Designing a minibinder against a Halomonas zinc finger protein

The target is a 3CxxC-type zinc finger protein from Halomonas.

Target sequence: MHNTTFQKGMAYLSAAYGTELSRERLAVYWDQLAHMDDDAFLATVKTHVAAQPRFPAVSELREAYRQRCQPQACVHRLPRPRRVDEDNARRVLQNLKTQVRRPCP

Starting minibinder, 68 residues: SNAGGEPSPAMAAMMGVILLMATDEMIDEILAKPEERRQGIRIARKIVRTSKLAEYREAARRFLRRAA

Modelled complex:
């Protein structure tokens, strides 16, 4: 990850939670997060801000990044059937909508 | 106050991170753009006045010296 991308993500977190970040704290985050992909890091940060009320610990960012980029995310990515023909594709899509997403409480 | 829309605490926190990590070259890039220069000076002055972290205040002073 480029250092400028890290600066942007950490500044975003700082603004979102109103937290001043010491040089030492920034150095620890950099040491633990510098291996991350630029786009995946920023997406991880933004997802955290959208969903969580508190400034993320290093471990929270690492776990969220790992889930985004790791085989655990692949376990939830079942291969979609290719469109074989239009009639079959319509039926498969309707069945997938009912199976994959059930917005039941 | 009526002092021309004082920068928010969130802006000061964000700018503090940027200035703390900035190289001289990055500061000069900010200062080269008139809108960013003016905004950066306003926020850096707020950091010097209000930040609880000495390193933030020192980073903001470095920016202001370079802007002079």
């Amino acid at each position: 990850m480029h250092n400028t991308t890290f600066q942007k993500g950490m500044a975003y977190l700082s603004a979102a939670y109103g937290t001043e970040l010491s040089r030492e704290r920034l150095a620890v985050y950099w040491d633990q997060l510098a291996h991350m992909d630029d786009d995946a890091f920023l997406a991880t940060v933004k997802t955290h801000v959208a969903a969580q009320p508190r400034f993320p610990a290093v471990s929270e960012l690492r776990e969220a990044y790992r889930q985004r980029c790791q085989p655990q995310a692949c376990v939830h990515r079942l291969p979609r059937p290719r469109r074989v023909d239009e009639d079959n594709a319509r039926r498969v899509l309707q069945n997938l909508k009912t199976q994959v997403r059930r917005p039941c409480p | 106050s009526n002092a021309g829309g004082e920068p928010s605490p969130a802006m000061a926190a964000m700018m503090g991170v940027i200035l703390l990590m900035a190289t001289d070259e990055m500061i000069d890039e900010i200062l080269a753009k008139p809108e960013e220069r003016r905004q950066g000076i306003r926020i850096a002055r707020k950091i010097v006045r209000t930040s609880k972290l000495a390193e933030y205040r020192e980073a903001a002073r470095r920016f202001l010296r370079r802007a002079a």

All structures and binding outcomes here are computed predictions, untested by experiment.

1. The starting design is the first reference, and this round applies L53R + E55R. Binder Leu53, in a loop, rests against target Glu20 and Ser22, while Glu55, in helix 4, contacts target Ser22 and Arg23 and hydrogen bonds to the Arg23 backbone. Computed binding goes down sharply, and both substitutions are dropped. The variant cannot be placed reliably on the target. Positive charges near Arg23 may be repelled, though this round cannot separate the two effects.

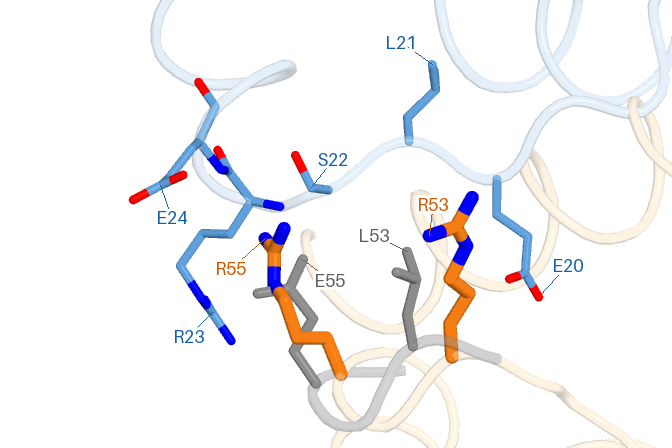
L53R + E55R beside target Glu20 to Glu24, with old side chains gray, new ones orange and target residues blue. These views use one predicted model apiece and draw its polar contacts as dashes; the text goes by what most predictions agree on, which may be fewer bonds.

2. I18H changes a helix 1 isoleucine that only grazes target Ala11. Computed binding goes up, and the variant becomes the reference. His18 makes fuller contact with Ala11, suggesting that its flat ring fits this helical surface better than branched isoleucine does.

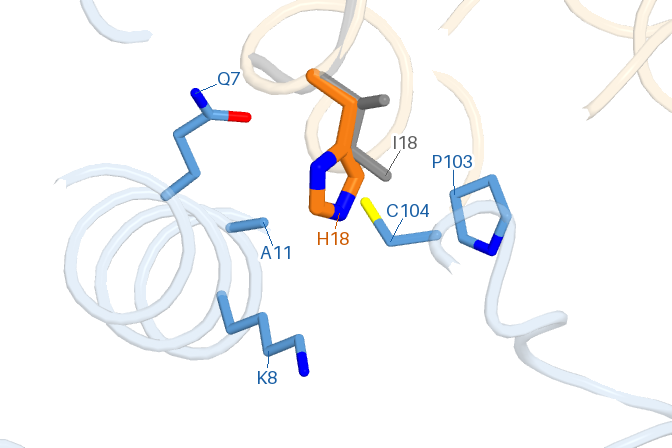
I18H near target Gln7, Lys8 and Ala11.

3. Next comes L20A + I30L. Binder Leu20, in helix 1, leans on target Arg23, whereas Ile30, in helix 2, has no consistent partner. The result is a large drop in computed binding, so the reference stays. No dependable complex emerges. Alanine is probably too short to cover the hydrocarbon stem of Arg23, but I30L may also contribute.

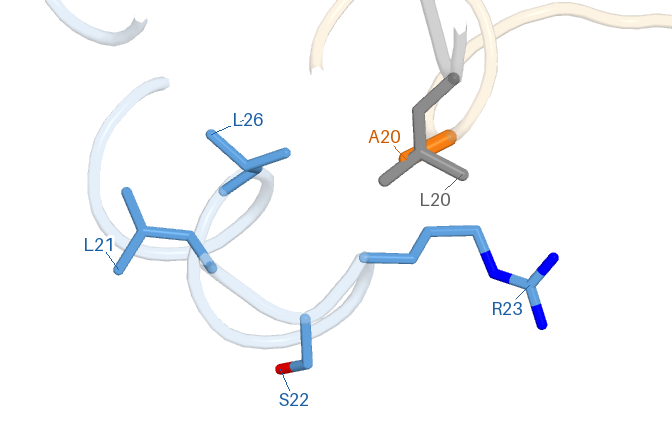
L20A with target Leu21, Ser22, Arg23 and Leu26.

4. M11L replaces a helix 1 methionine that makes no lasting contact with the target. Computed binding is essentially unchanged, and Met11 is kept. Leucine finds no regular partner either, so exchanging these hydrophobic side chains apparently matters little to the interface.

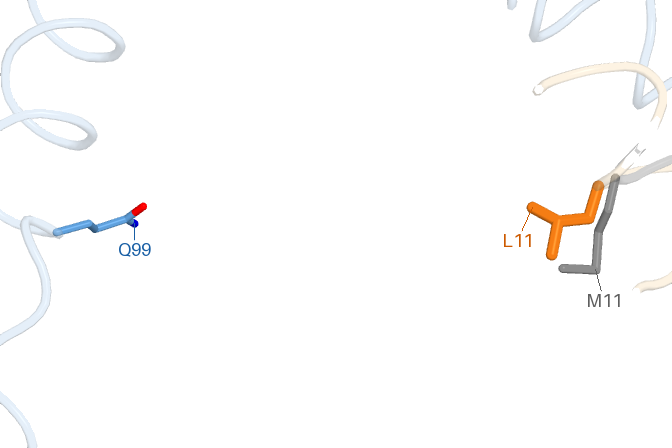
M11L with target Gln99.

5. H18M + Q39R alters binder His18, which lies against target Ala11, and Gln39, a helix 3 residue without a steady partner. Computed binding stays about level, and neither is adopted. Met18 only brushes target Gln7, and Arg39 remains unengaged. Binder Ala10 and Met14 lose touch with target Ala15, as does binder Val17 with target Met10. The contacts do not explain why these losses cost so little.

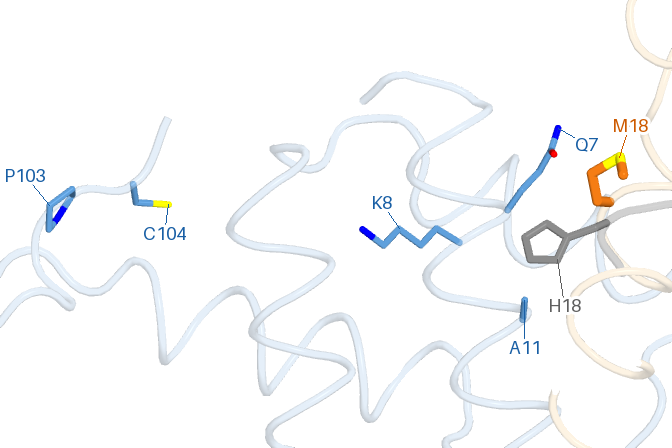
H18M near target Gln7, Lys8 and Ala11.

6. M14K acts on helix 1, where binder Met14 covers target Ala11 and Ala15. Computed binding falls steeply, and methionine stays. The variant has no trustworthy docked position. Lysine is similarly long and flexible, but burying its charge against two alanine methyl groups would likely strip away water with nothing to compensate.

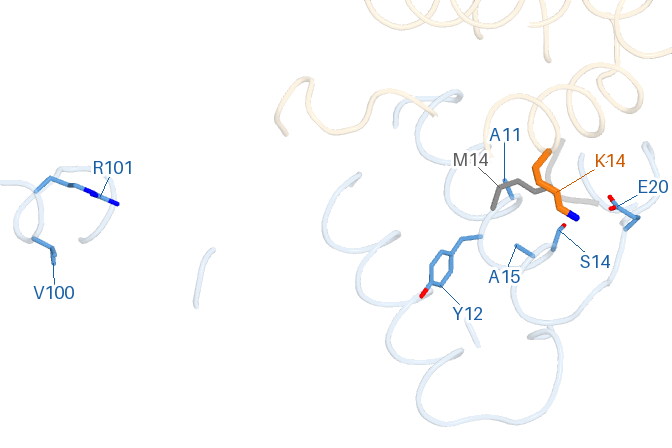
M14K among target Ala11, Tyr12, Ser14 and Ala15.

7. M11L + E29D combines substitutions in binder helices 1 and 2, at residues that have no persistent target contact. There is no appreciable change in computed binding, and the reference stands. Neither new side chain engages the target, which suggests that both sites tolerate conservative changes.

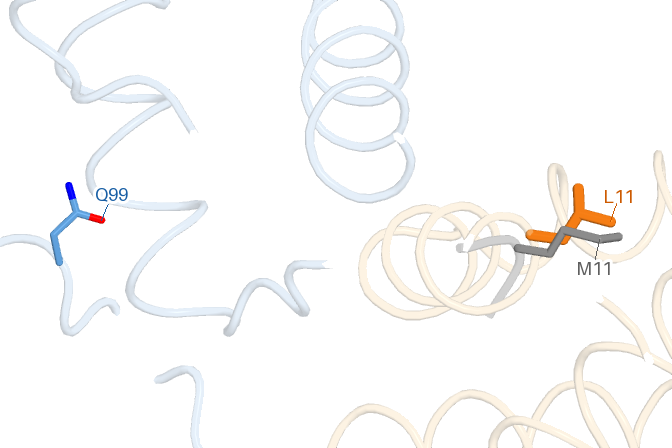
M11L shown beside target Gln99.

8. L53R is now made alone, at the loop leucine that lies against target Glu20 and Ser22. Computed binding goes far down, so Leu53 is retained. The binder's placement becomes uncertain, and no change at position 55 is needed for that. Arginine might seem a natural partner for Glu20, but compact nonpolar packing appears to matter more here than opposite charge.

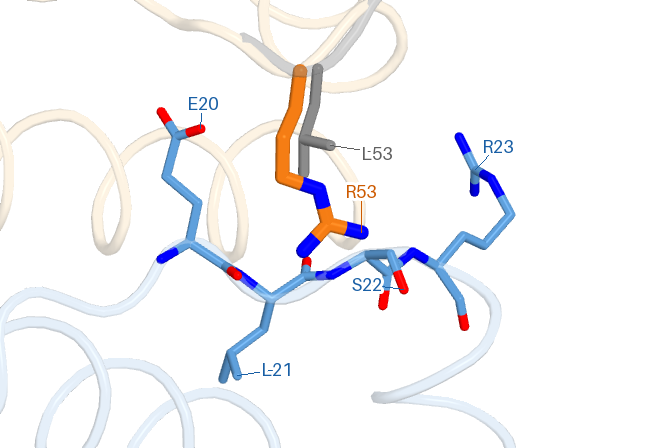
L53R with target Glu20, Leu21, Ser22 and Arg23.

9. S51N changes a serine in the same binder loop that hydrogen bonds to target Glu20. A large fall in computed binding follows, and serine is kept. The prediction settles on no reliable arrangement. Asparagine can also donate hydrogen bonds, so the likely difficulty is geometry: its amide is bulkier than a hydroxyl and sits farther from the backbone.

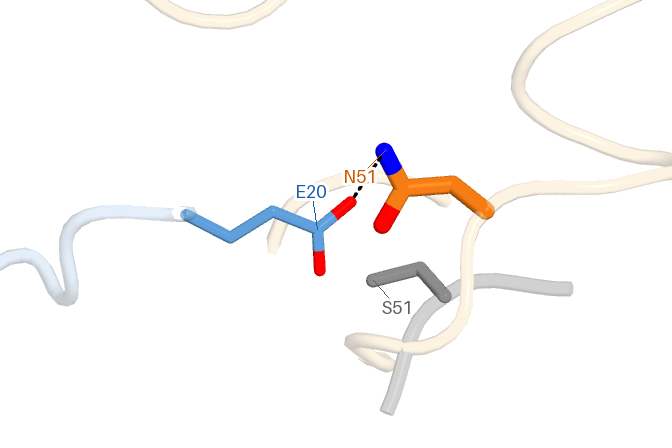
S51N beside target Glu20.

10. K52M replaces the neighbouring loop lysine, which has only a glancing contact with target Glu20. Computed binding drops heavily, leaving the reference as it is. No well-defined complex is predicted, and so light a contact does not explain the size of the loss. Lysine may attract Glu20 from a distance or help the loop keep its shape.

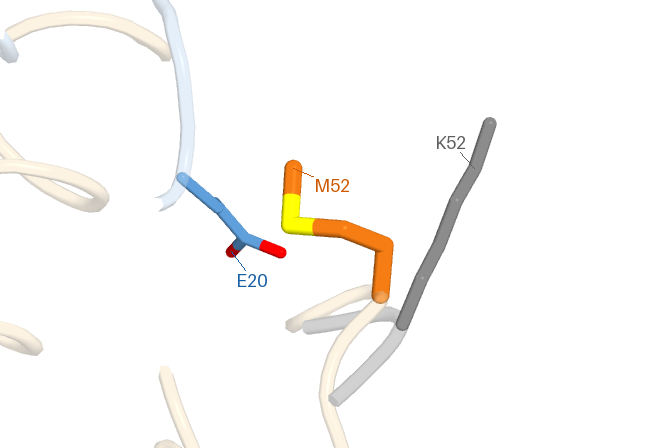
K52M beside target Glu20.

11. L53N puts a neutral amide in place of the binder leucine that touches target Glu20 and Ser22. Computed binding goes down a long way, and the substitution is discarded. The binder repositions, with Asn53 only skimming target Glu20 and Leu21. Binder Ser51 loses its hydrogen bond to Glu20, and Tyr56 its packing against Leu21, although binder Leu20 gains contacts with target Ser22 and Leu26. As with arginine, the likely cause is the loss of a nonpolar side chain that seats the loop.

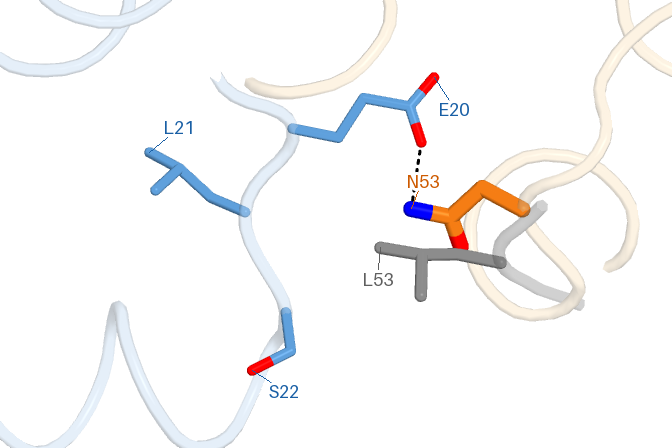
L53N with target Glu20, Leu21 and Ser22.

12. P9D + E36D involves binder Pro9 in helix 1 and Glu36 in helix 3, neither in regular contact with the target. Computed binding rises, and both substitutions enter the reference. The binder sits differently, yet neither aspartate gains a steady partner, so their contacts do not explain the improvement. An effect on helix geometry or long-range electrostatics is possible, and neither substitution can be credited alone.

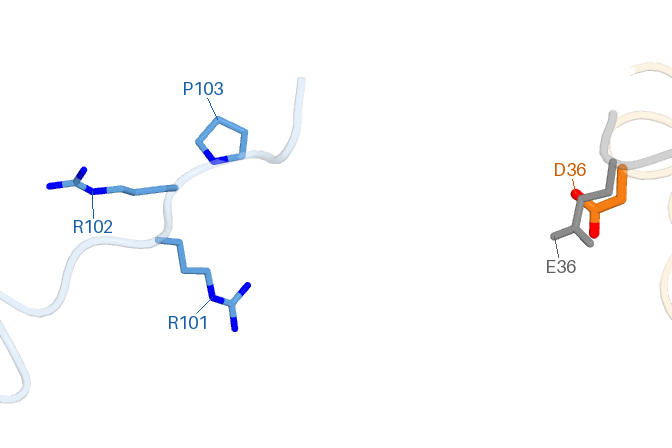
E36D with target Arg101, Arg102 and Pro103.

13. K52E + E55K reverses two binder charges. Lys52 now hydrogen bonds through its backbone to target Glu20, while Glu55 lies against target Ser22 and Arg23 and bonds to the latter's backbone. The pair sends computed binding sharply down and is not kept. The binder can no longer be positioned with confidence. Each new side chain would face a like charge, Glu52 near Glu20 and Lys55 near Arg23, so either could be responsible.

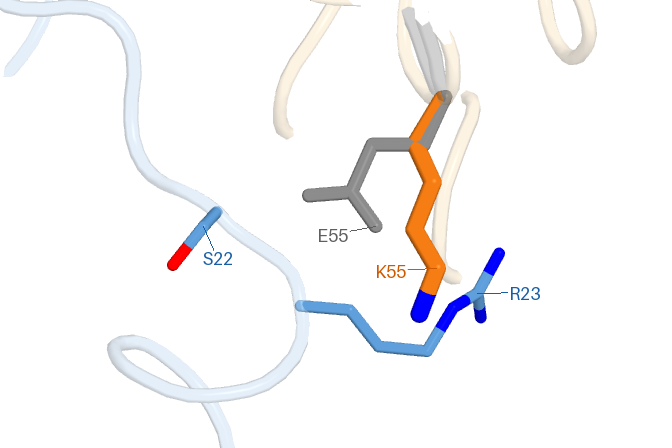
E55K beside target Ser22 and Arg23.

14. A13L + H18M makes two changes in helix 1, where Ala13 touches target Ser14 and His18 touches target Gln7 and Ala11. Computed binding goes up, making this the reference. Leu13 spans target Ser14, Ala15, Gly18 and Glu20. Met18 just reaches target Val92, and binder Met21 loses contact with target Leu26. Leucine's wider coverage is a plausible source of the gain, though this round does not isolate it.

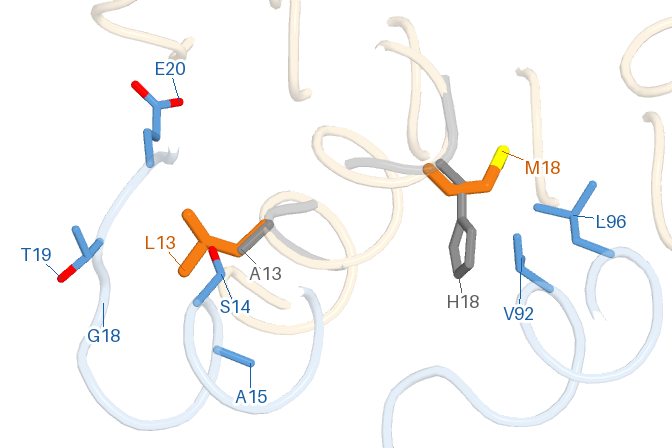
A13L + H18M with target Ser14, Ala15, Gly18, Glu20 and Val92.

15. In A10L + L53K, the helix 1 alanine being replaced lightly touches target Ala15. Binder Leu53 contacts target Glu20 and Ser22, and its backbone hydrogen bonds to Glu20. Computed binding is much lower, and the reference holds. No credible binding mode is found. The loss fits the other polar replacements of Leu53, but crowding by the larger Leu10 cannot be excluded.

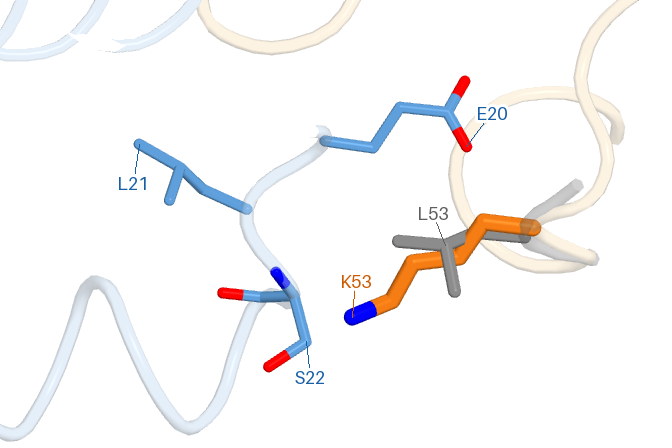
L53K with target Glu20, Leu21 and Ser22.

16. M18H returns histidine to a helix 1 site where methionine makes only faint contact with target Val92. Computed binding climbs, and the substitution is carried forward. His18 hydrogen bonds to target Gln7 and nestles against Gln7, Ala11 and Val92. Binder Met21 regains target Leu26 and Glu55 forms a salt bridge with target Arg23, while the backbone of binder Leu20 loses a hydrogen bond to Arg23. Histidine probably suits this site because it offers both a packing surface and polar nitrogens.

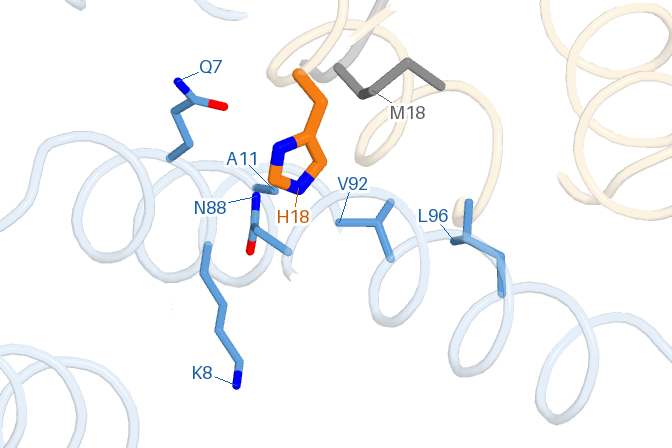
M18H among target Gln7, Ala11, Val92 and Leu96.

17. E55L replaces the helix 4 glutamate, which contacts target Ser22 and holds Arg23 through packing, a salt bridge and a hydrogen bond to its backbone. The drop in computed binding is large, and Glu55 remains. The modelled complex is unreliable. Leucine cannot make either polar interaction, which suggests that the carboxylate itself matters, consistent with the earlier pairs containing E55R and E55K.

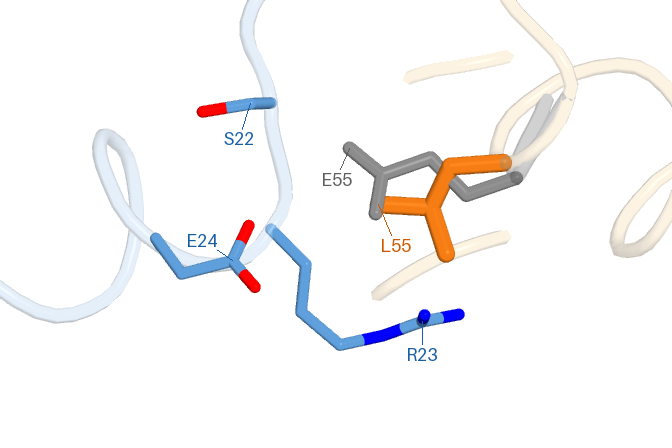
E55L with target Ser22, Arg23 and Glu24.

18. L13N exchanges the helix 1 leucine covering target Ser14, Ala15, Gly18 and Glu20 for a polar residue of similar size. Computed binding goes down greatly, so leucine stays. Asn13 touches only Ser14, hydrogen bonding to its backbone, and the binder moves. Hydrogen bonds from binder His18 to target Gln7 and from the Leu53 backbone to target Glu20 disappear, as does the contact of Met21 with target Leu26. The new bond seemingly cannot replace broad nonpolar contact.

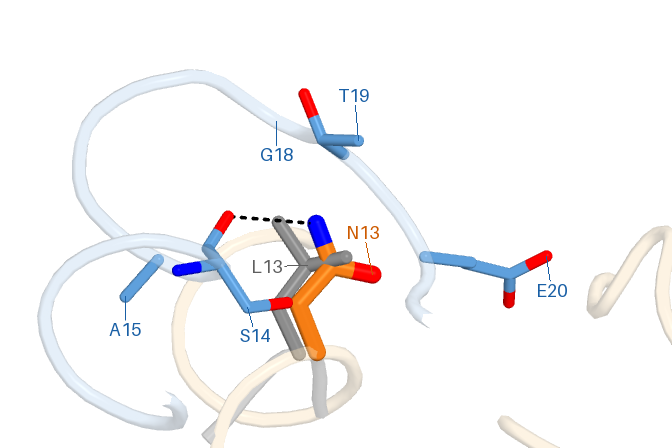
L13N with target Ser14, Ala15, Gly18, Thr19 and Glu20.

The best design overall is the reference from round 16. It carries P9D + A13L + I18H + E36D, its computed binding is far above that of the start, and its interface is predicted with confidence.

Final sequence: SNAGGEPSDAMALMMGVHLLMATDEMIDEILAKPEDRRQGIRIARKIVRTSKLAEYREAARRFLRRAA

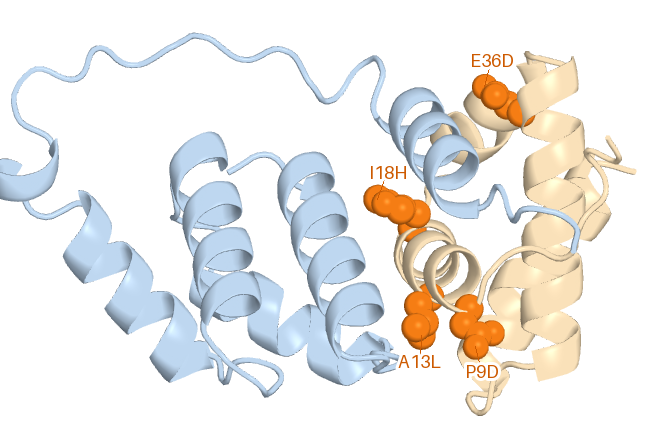
The final complex, with the target pale blue, the binder pale orange and side chains that differ from the start as orange spheres.

The predictions favor a largely nonpolar face on binder helix 1. Position 13 does best with leucine, which reaches from target Ser14 to Glu20, and position 14 prefers methionine to lysine over target Ala11, Ala15 and Leu96. At position 18, histidine combines packing with a hydrogen bond to target Gln7. Binder Val17, Leu20 and Met21 complete this face, while Met15, Met26, Ile30 and Gln39 meet the target helix bearing Ala89, Leu93 and Lys97. None of these supporting residues is varied alone, so their preferences remain open.

Against target Glu20 to Arg23, the predictions favor leaving the binder's loop and helix 4 as they are: a small hydroxyl at 51, lysine at 52, nonpolar leucine at 53 and a carboxylate at 55, alongside the untested Tyr56, which hydrogen bonds to the backbone of target Leu21. Outside the contacts, aspartates at 9 and 36 help as a pair, and conservative substitutions at 11 and 29 make little difference. The changes to avoid, on these predictions, are polar or charged replacements at 13, 14 and 53, a bulkier side chain at 51, and loss or reversal of charge at 52 and 55.